Scientist: The target is a CHCH domain-containing protein from Protostomia, with this sequence: MAAGMKHDRSRKPQYEEEEDPVENMIKKTGCIQLHYAVQDCMGEHQDWRKCQPQVTEFRKCMTENLKKMKPNS

The starting binder is an antibody Fv: VH: QVQLVQSGAEVKKPGSSVKVSCKASGGSSRYYEISWVRQAPGQGLEYLGEVIIVYGMINYNKKFKGRVTITADKSTSTAYMELSSLRSEDTAVYYCARDGRPIFYPGRDLAYWGQGTMVTVSS VL: DVVMTQSPLSLPVTLGQPASISCRSSQSLVDDDGNTLLNWFQQRPGQSPRRLIYKASNRASGVPDRFSGSGSGTDFTLKISRVEAEDVGVYYCMQSYDDQITFGQGTKLEIK

In silico complex, binder last:
Amino acid sequence: MAAGMKHDRSRKPQYEEEEDPVENMIKKTGCIQLHYAVQDCMGEHQDWRKCQPQVTEFRKCMTENLKKMKPNS
Amino acid sequence: QVQLVQSGAEVKKPGSSVKVSCKASGGSSRYYEISWVRQAPGQGLEYLGEVIIVYGMINYNKKFKGRVTITADKSTSTAYMELSSLRSEDTAVYYCARDGRPIFYPGRDLAYWGQGTMVTVSS
Amino acid sequence: DVVMTQSPLSLPVTLGQPASISCRSSQSLVDDDGNTLLNWFQQRPGQSPRRLIYKASNRASGVPDRFSGSGSGTDFTLKISRVEAEDVGVYYCMQSYDDQITFGQGTKLEIK
Repeated sequence: MAAGMKHDRSRKPQYEEEEDPVENMIKKTGCIQLHYAVQDCMGEHQDWRKCQPQVTEFRKCMTENLKKMKPNS
Repeated sequence: QVQLVQSGAEVKKPGSSVKVSCKASGGSSRYYEISWVRQAPGQGLEYLGEVIIVYGMINYNKKFKGRVTITADKSTSTAYMELSSLRSEDTAVYYCARDGRPIFYPGRDLAYWGQGTMVTVSS
Repeated sequence: DVVMTQSPLSLPVTLGQPASISCRSSQSLVDDDGNTLLNWFQQRPGQSPRRLIYKASNRASGVPDRFSGSGSGTDFTLKISRVEAEDVGVYYCMQSYDDQITFGQGTKLEIK
């Protein structure tokens, strides 16, 4: 009975970090907290117009830091 | 590896609504813009709007104001387009398309396309 | 709204000969960073559109090198150096400079 219990949490840690190359790129730029701020704002308000400050800050961070990592194409 | 699979063909009466799905697999698609584009028989391509799945952020073609509703389900990486108050001139193939680069790069380039969903509006 | 105008609308071509399709926009498609936000698509009979060219001159992956795009500002050209049978279809230009994406009317390429 206890031996048949699945550990759903044990299969998720690497999924969240390793399986998403775009999220990893955001982490490498140092802008990941701004991405989470956009998500949190959208989750709270469900209205992108109320989240424009977070979106603007995230895009600015990404634009500045992507140029340091590799040239735009 | 990137694949966009759309729901099947629909036959609708004037005045009703249709909802088309687009399941995006591969390549972190929740971080890319997914656009909706339609094509009436023998006609060109017409943009309807777009969504960013990870944020639920939506933009519409102003010409369809009030008739198009775009939504997304982040857990399934699926975008939806609903067109209400259907008319015979809404008969078209409806496509979803995904950009080739993530949402923080400029410009939409519609690199990957779904197979299309035929919607026929007839009385 | 940015209006995209293609010419010609119908283009019969002999196999092995070059083809040229023009696209004009009602305003410049160059953004503040110097990107030209103009794309070309091919739609073969009965198929979904396929991206050929992005940012005016960059060939998409898997697109043969006989396809090339050029132009900047408002005047753009798609060229096929030697037309092959599989090139039959309709070609569209598209701008994404404006939030309101618009396409040209299409150019139907046929083998004569």

Where do they meet?

Colleague: At a largely helical site. I call the binder's heavy and light chains HC and LC, numbering each sequentially. HC CDR1 lies against target Asp20, Val22 and Glu23, HC CDR2 covers a patch around target His35 and Met42, and HC CDR3 reaches hydrophobic target residues including Ile26, Met62 and Leu66. All structures and binding outcomes here are computed, not measured.

Scientist: What does the mutation HC F104L do?

Colleague: HC Phe104, in CDR3, rests against target Val22, Met25, Ile26, Met62 and Leu66. The candidate is predicted to bind worse than the start, and has no reliable pose. Leucine is still hydrophobic, but probably too small to span this patch.

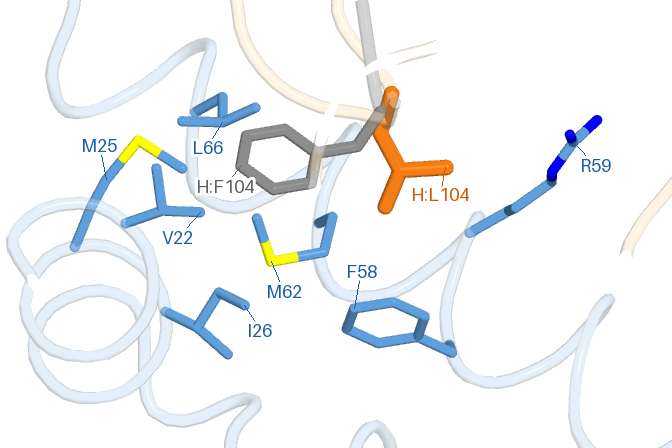
HC F104L, with the old side chain gray, the new one orange, and target residues including Val22, Ile26 and Met62 blue. These views use one predicted model apiece and draw its polar contacts as dashes; the description keeps to bonds found in a majority of the models.

Scientist: How about HC R30E and Y31M with LC K55S?

Colleague: HC Arg30 forms salt bridges with target Asp20 and Glu23. HC Tyr31 touches both, along with target Val22, Ile26 and His35, and hydrogen-bonds to that histidine. LC Lys55, in CDR2, has no steady contact. By the model, this candidate is far less likely to bind, and its placement is uncertain. Putting glutamate beside two acids and removing a well-packed ring could both hurt, but their effects cannot be separated.

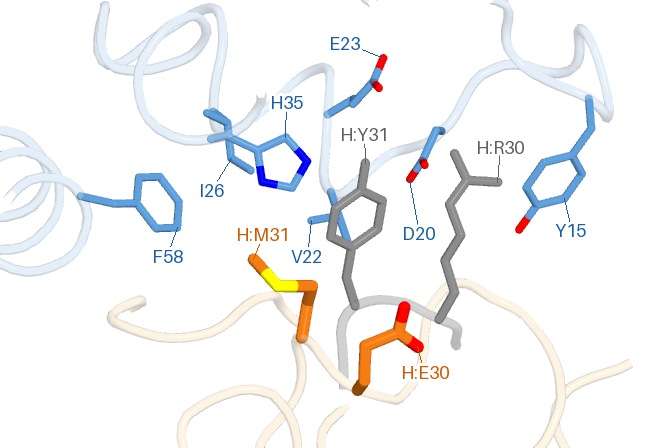
HC R30E and Y31M with target residues including Asp20, Glu23 and His35.

Scientist: And HC R30S and V54T with LC K55R?

Colleague: HC Arg30 has those salt bridges, HC Val54 in CDR2 grazes target His35 and Gln39, and LC Lys55 has no regular partner. This combination is predicted to bind worse than the start. No dependable pose emerges, so lost charge pairing is only one possible cause.

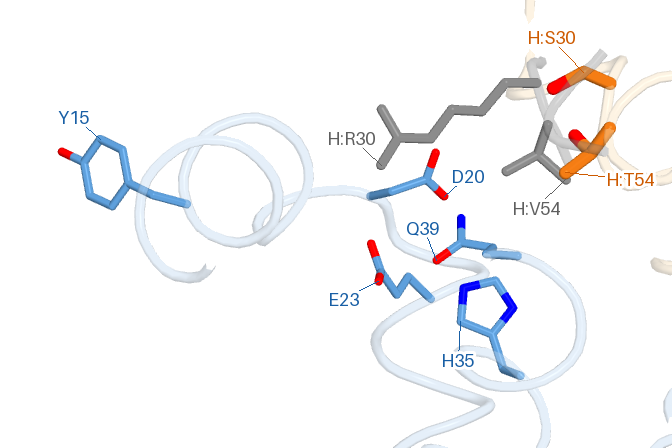
HC R30S and V54T with target Tyr15, Asp20, Glu23, His35 and Gln39.

Scientist: What happens with HC Y31N, Y55T and I58W?

Colleague: HC Tyr31 lies across target Val22, Ile26 and their neighbors. In CDR2, HC Tyr55 hydrogen-bonds to target His35 and packs against it, Val38 and Gln39, while HC Ile58 brushes target Trp48. The model rates this candidate less likely to bind. Its contacts are unresolved, but two small polar residues plausibly cannot cover the surface that two tyrosines do.

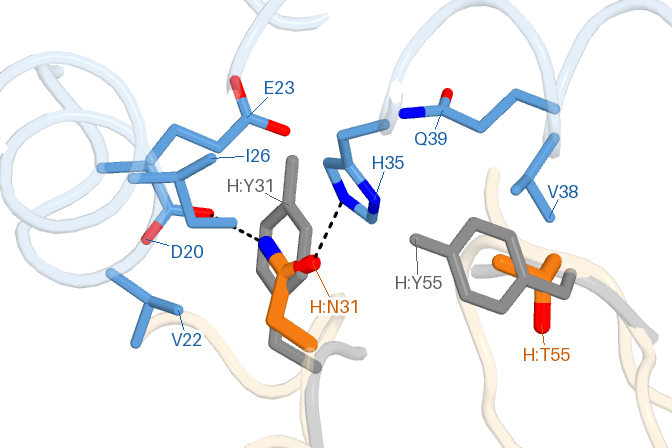
HC Y31N and Y55T with target residues including Val22, His35 and Gln39.

Scientist: What about HC Y32H alone?

Colleague: HC Tyr32, in CDR1, leans on target Val22. With histidine, the candidate is predicted to bind far worse and cannot be placed with confidence. A smaller, more polar ring may suit valine poorly, though that contact hardly explains so large an effect.

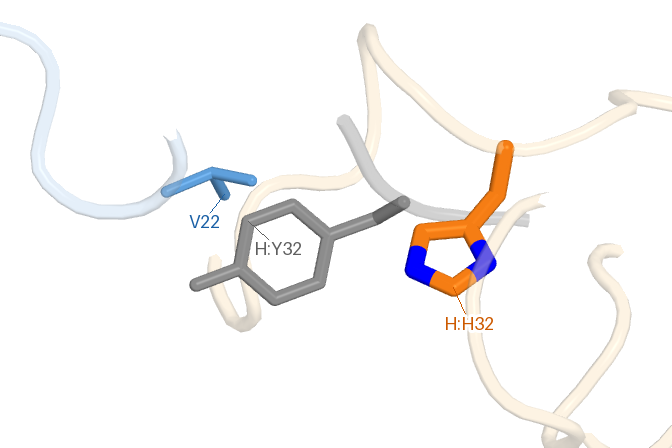
HC Y32H with target Val22.

Scientist: And HC S28K?

Colleague: HC Ser28, also in CDR1, hydrogen-bonds to target Asp20 and touches target Val22. Lysine makes binding far less likely, by the model, with no trustworthy pose. A positive charge looks attractive beside aspartate, but the long side chain may not fit.

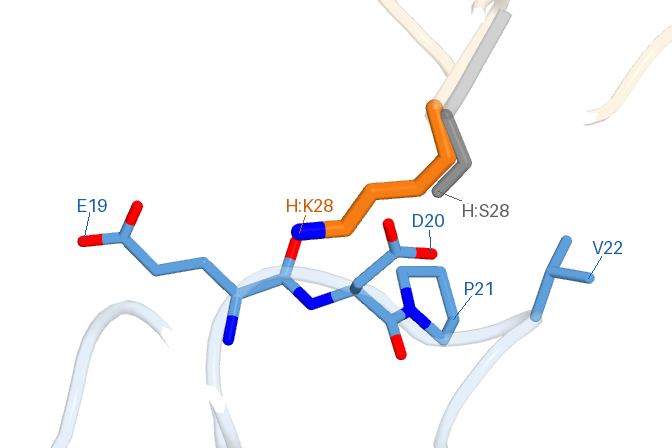
HC S28K laid onto the earlier design's pose, with target Glu19, Asp20, Pro21 and Val22.

Scientist: What does HC S28W do there?

Colleague: It replaces the same serine beside target Asp20 and Val22. This candidate is predicted to bind worse, so the start remains the running best. Its pose is uncertain too, but bulk is something tryptophan and lysine share, which suggests limited room.

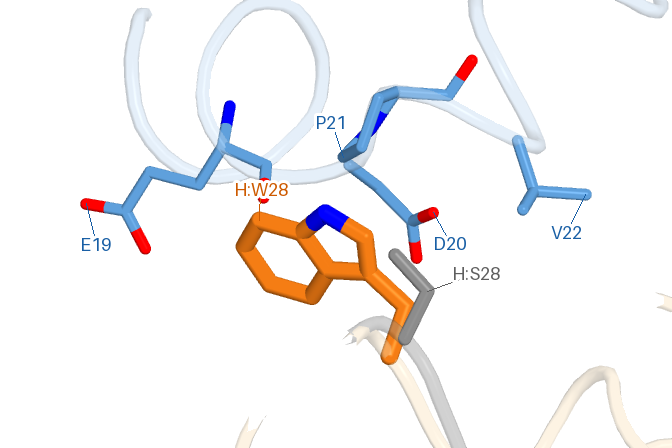
HC S28W overlaid on the earlier design's pose, with target Glu19 through Val22.

Scientist: How does HC F104W fare?

Colleague: HC Phe104 occupies the hydrophobic patch around target Ile26 and Met62. The candidate is predicted to bind better and becomes the running best. HC Trp104 keeps target Val22, Ile26, Met62 and Leu66, gives up Met25, and adds Phe58 and Arg59. Meanwhile, HC Pro102 loses target Val22, and HC Tyr105 loses target Leu66. The larger ring probably spans the patch more fully, which also fits the leucine result.

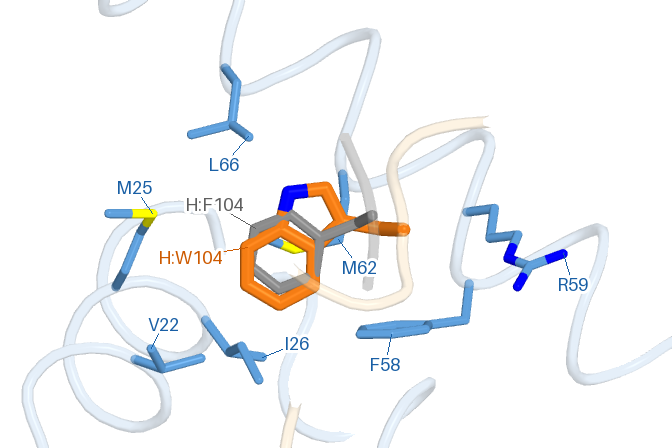
HC F104W with target residues including Val22, Phe58, Arg59 and Met62.

Scientist: With that carried forward, what about HC Y55F?

Colleague: HC Tyr55 sits against target His35, Val38 and Gln39, with a hydrogen bond to the histidine. Phenylalanine leaves the candidate far less likely to bind than the running best, by the model. The ring keeps its packing and adds target Phe58, but the hydrogen bond is gone. Elsewhere, hydrogen bonds form from HC Tyr31 to target His35 and from the HC Trp104 backbone to target Thr63, while HC Ser28 and Tyr31 lose packing against target Val22 and Asp20, respectively. I infer that the hydroxyl matters, perhaps for seating the loop.

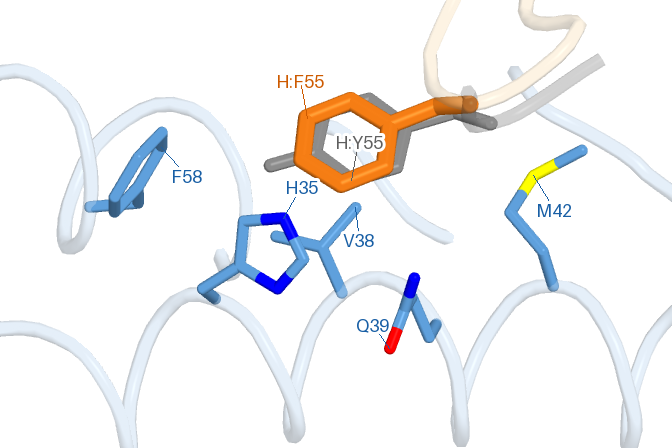
HC Y55F with target His35, Val38, Gln39, Met42 and Phe58.

Scientist: And HC S28R, Y55R and I103F together?

Colleague: HC Ser28 and Tyr55 hydrogen-bond to target Asp20 and His35, respectively, and the backbone of HC Ile103, in CDR3, bonds to target Arg59. This candidate is predicted to bind far worse. It lacks a reliable pose, though the earlier single mutations cast suspicion on both arginines.

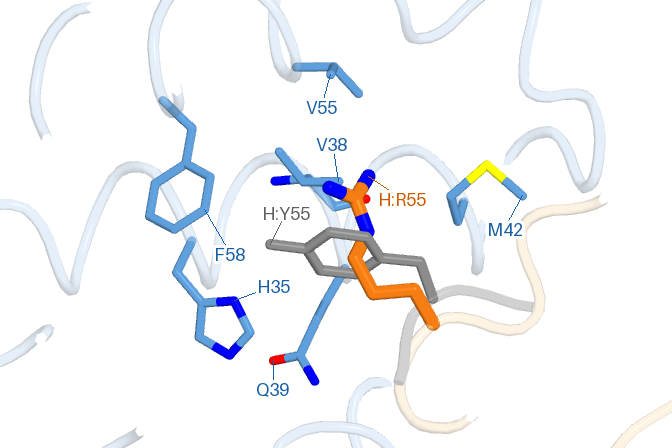
HC Y55R laid onto the earlier design's pose, with target residues including His35, Val38 and Gln39.

Scientist: What about HC I52V and I103F with LC G34D?

Colleague: HC Ile52, in CDR2, just reaches target Arg59, the backbone partner of HC Ile103. LC Gly34, in CDR1, makes no consistent contact. By the model, this candidate is more likely to bind, and all three mutations join the running best. HC Phe103 packs against target Phe58 and Arg59, whereas HC Val52 and LC Asp34 have no steady partners. HC Tyr105 regains target Leu66, and HC Tyr31 loses target Glu23. Added aromatic packing is a plausible reason, but no candidate isolates it.

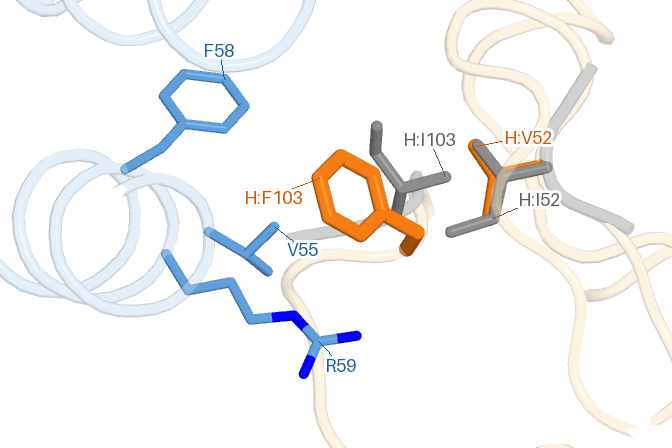
HC I52V and I103F with target Val55, Phe58 and Arg59.

Scientist: How do HC Y55Q, I58W and W104D fare?

Colleague: HC Tyr55 engages target His35, the HC Ile58 backbone now hydrogen-bonds to target Trp48, and HC Trp104 covers target Val22, Met25, Ile26, Phe58, Arg59 and Met62. The combination is predicted to bind far worse, with no clear pose. Burying aspartate in a mostly nonpolar patch is probably costly, although the other mutations may contribute.

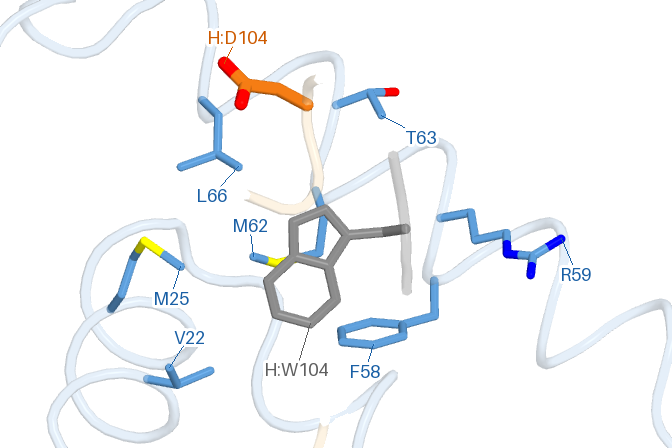
HC W104D overlaid on the earlier design's pose, with target residues including Val22, Phe58 and Met62.

Scientist: And HC G56I, M57K and I58Y?

Colleague: All lie in CDR2. HC Gly56 skims target Met42, HC Met57 nestles against target Met42, Trp48 and Val55, and HC Ile58 has its backbone bond to target Trp48. Binding is far less likely, by the model, and the new contacts are uncertain. Lysine may be unwelcome among those hydrophobic residues, but it cannot be singled out.

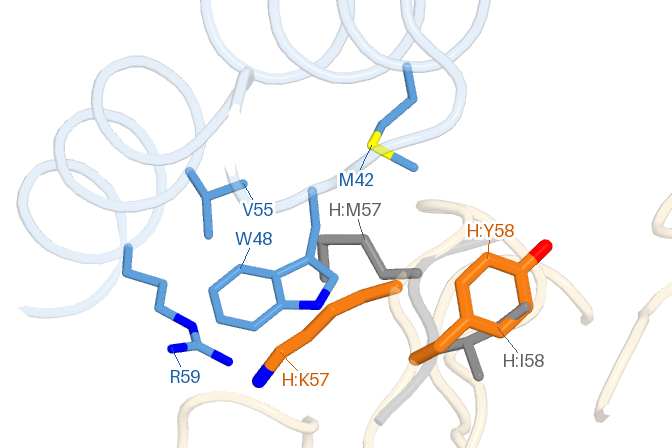
HC M57K and I58Y laid onto the earlier design's pose, with target Met42, Trp48, Val55 and Arg59.

Scientist: What does HC S28N do?

Colleague: HC Ser28 still bonds to target Asp20 and touches target Val22. The candidate is predicted to bind about as well, so the running best keeps serine. HC Asn28 retains the valine contact without the hydrogen bond. HC Tyr31 picks up a hydrogen bond to target Asp20 but loses packing against target Ile26 and His35. Compact size may matter more here than serine's particular bond.

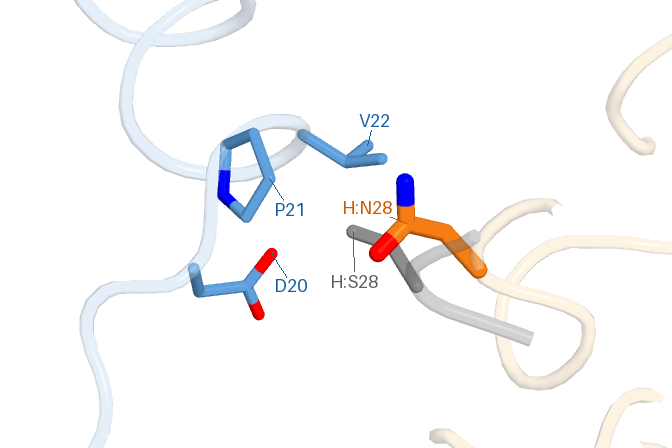
HC S28N with target Asp20, Pro21 and Val22.

Scientist: And HC G56N?

Colleague: HC Gly56 makes only glancing contact with target Met42. This candidate is predicted to bind better and becomes the running best. Asparagine likewise only grazes that methionine, so the contacts do not explain the gain.

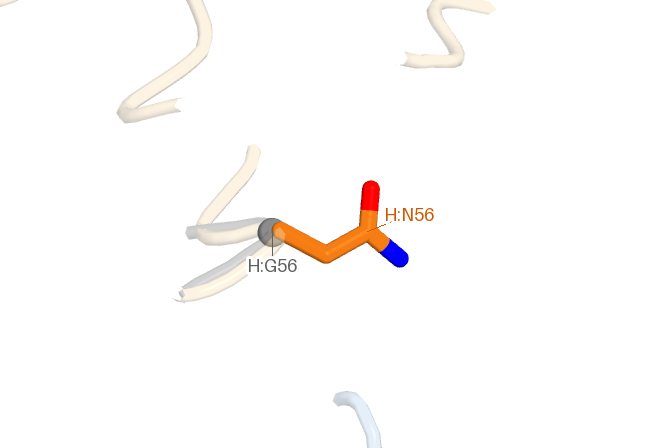
HC G56N, with no target residue close enough to be drawn.

Scientist: Which design is best overall?

Colleague: The one carrying HC I52V, G56N, I103F and F104W with LC G34D. It is predicted to bind far better than the start, with a confidently modelled interface. Its sequence is: VH: QVQLVQSGAEVKKPGSSVKVSCKASGGSSRYYEISWVRQAPGQGLEYLGEVVIVYNMINYNKKFKGRVTITADKSTSTAYMELSSLRSEDTAVYYCARDGRPFWYPGRDLAYWGQGTMVTVSS VL: DVVMTQSPLSLPVTLGQPASISCRSSQSLVDDDDNTLLNWFQQRPGQSPRRLIYKASNRASGVPDRFSGSGSGTDFTLKISRVEAEDVGVYYCMQSYDDQITFGQGTKLEIK

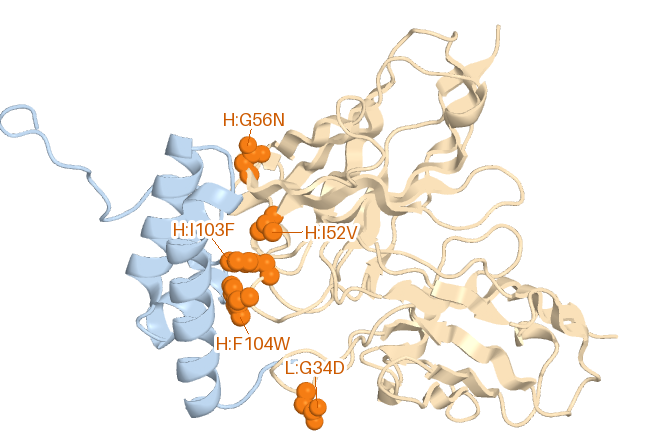
The whole final complex, with the target pale blue, the binder pale orange, and side chains that differ from the start as orange spheres.

Scientist: So what does this target want from a binder?

Colleague: The predictions favor an aromatic heavy-chain surface. Tryptophan at HC 104 reaches from target Val22 and Ile26 to Phe58, Met62 and Leu66, flanked by HC Phe103 against target Phe58 and Arg59 and HC Tyr105 against target Leu66. At target His35, they favor HC Tyr55 with its hydroxyl. They also favor a compact residue at HC 28, tyrosine over histidine at HC 32, and asparagine over glycine at HC 56. HC Tyr31 and Met57 supply further packing, though the evidence for keeping them comes from combined mutations.

They argue against long or bulky side chains at HC 28 and against shrinking HC 104. Less certainly, they disfavor an acid at HC 30, near the target's acidic residues, and charges at HC 55, 57 or 104, where the target offers largely nonpolar surface.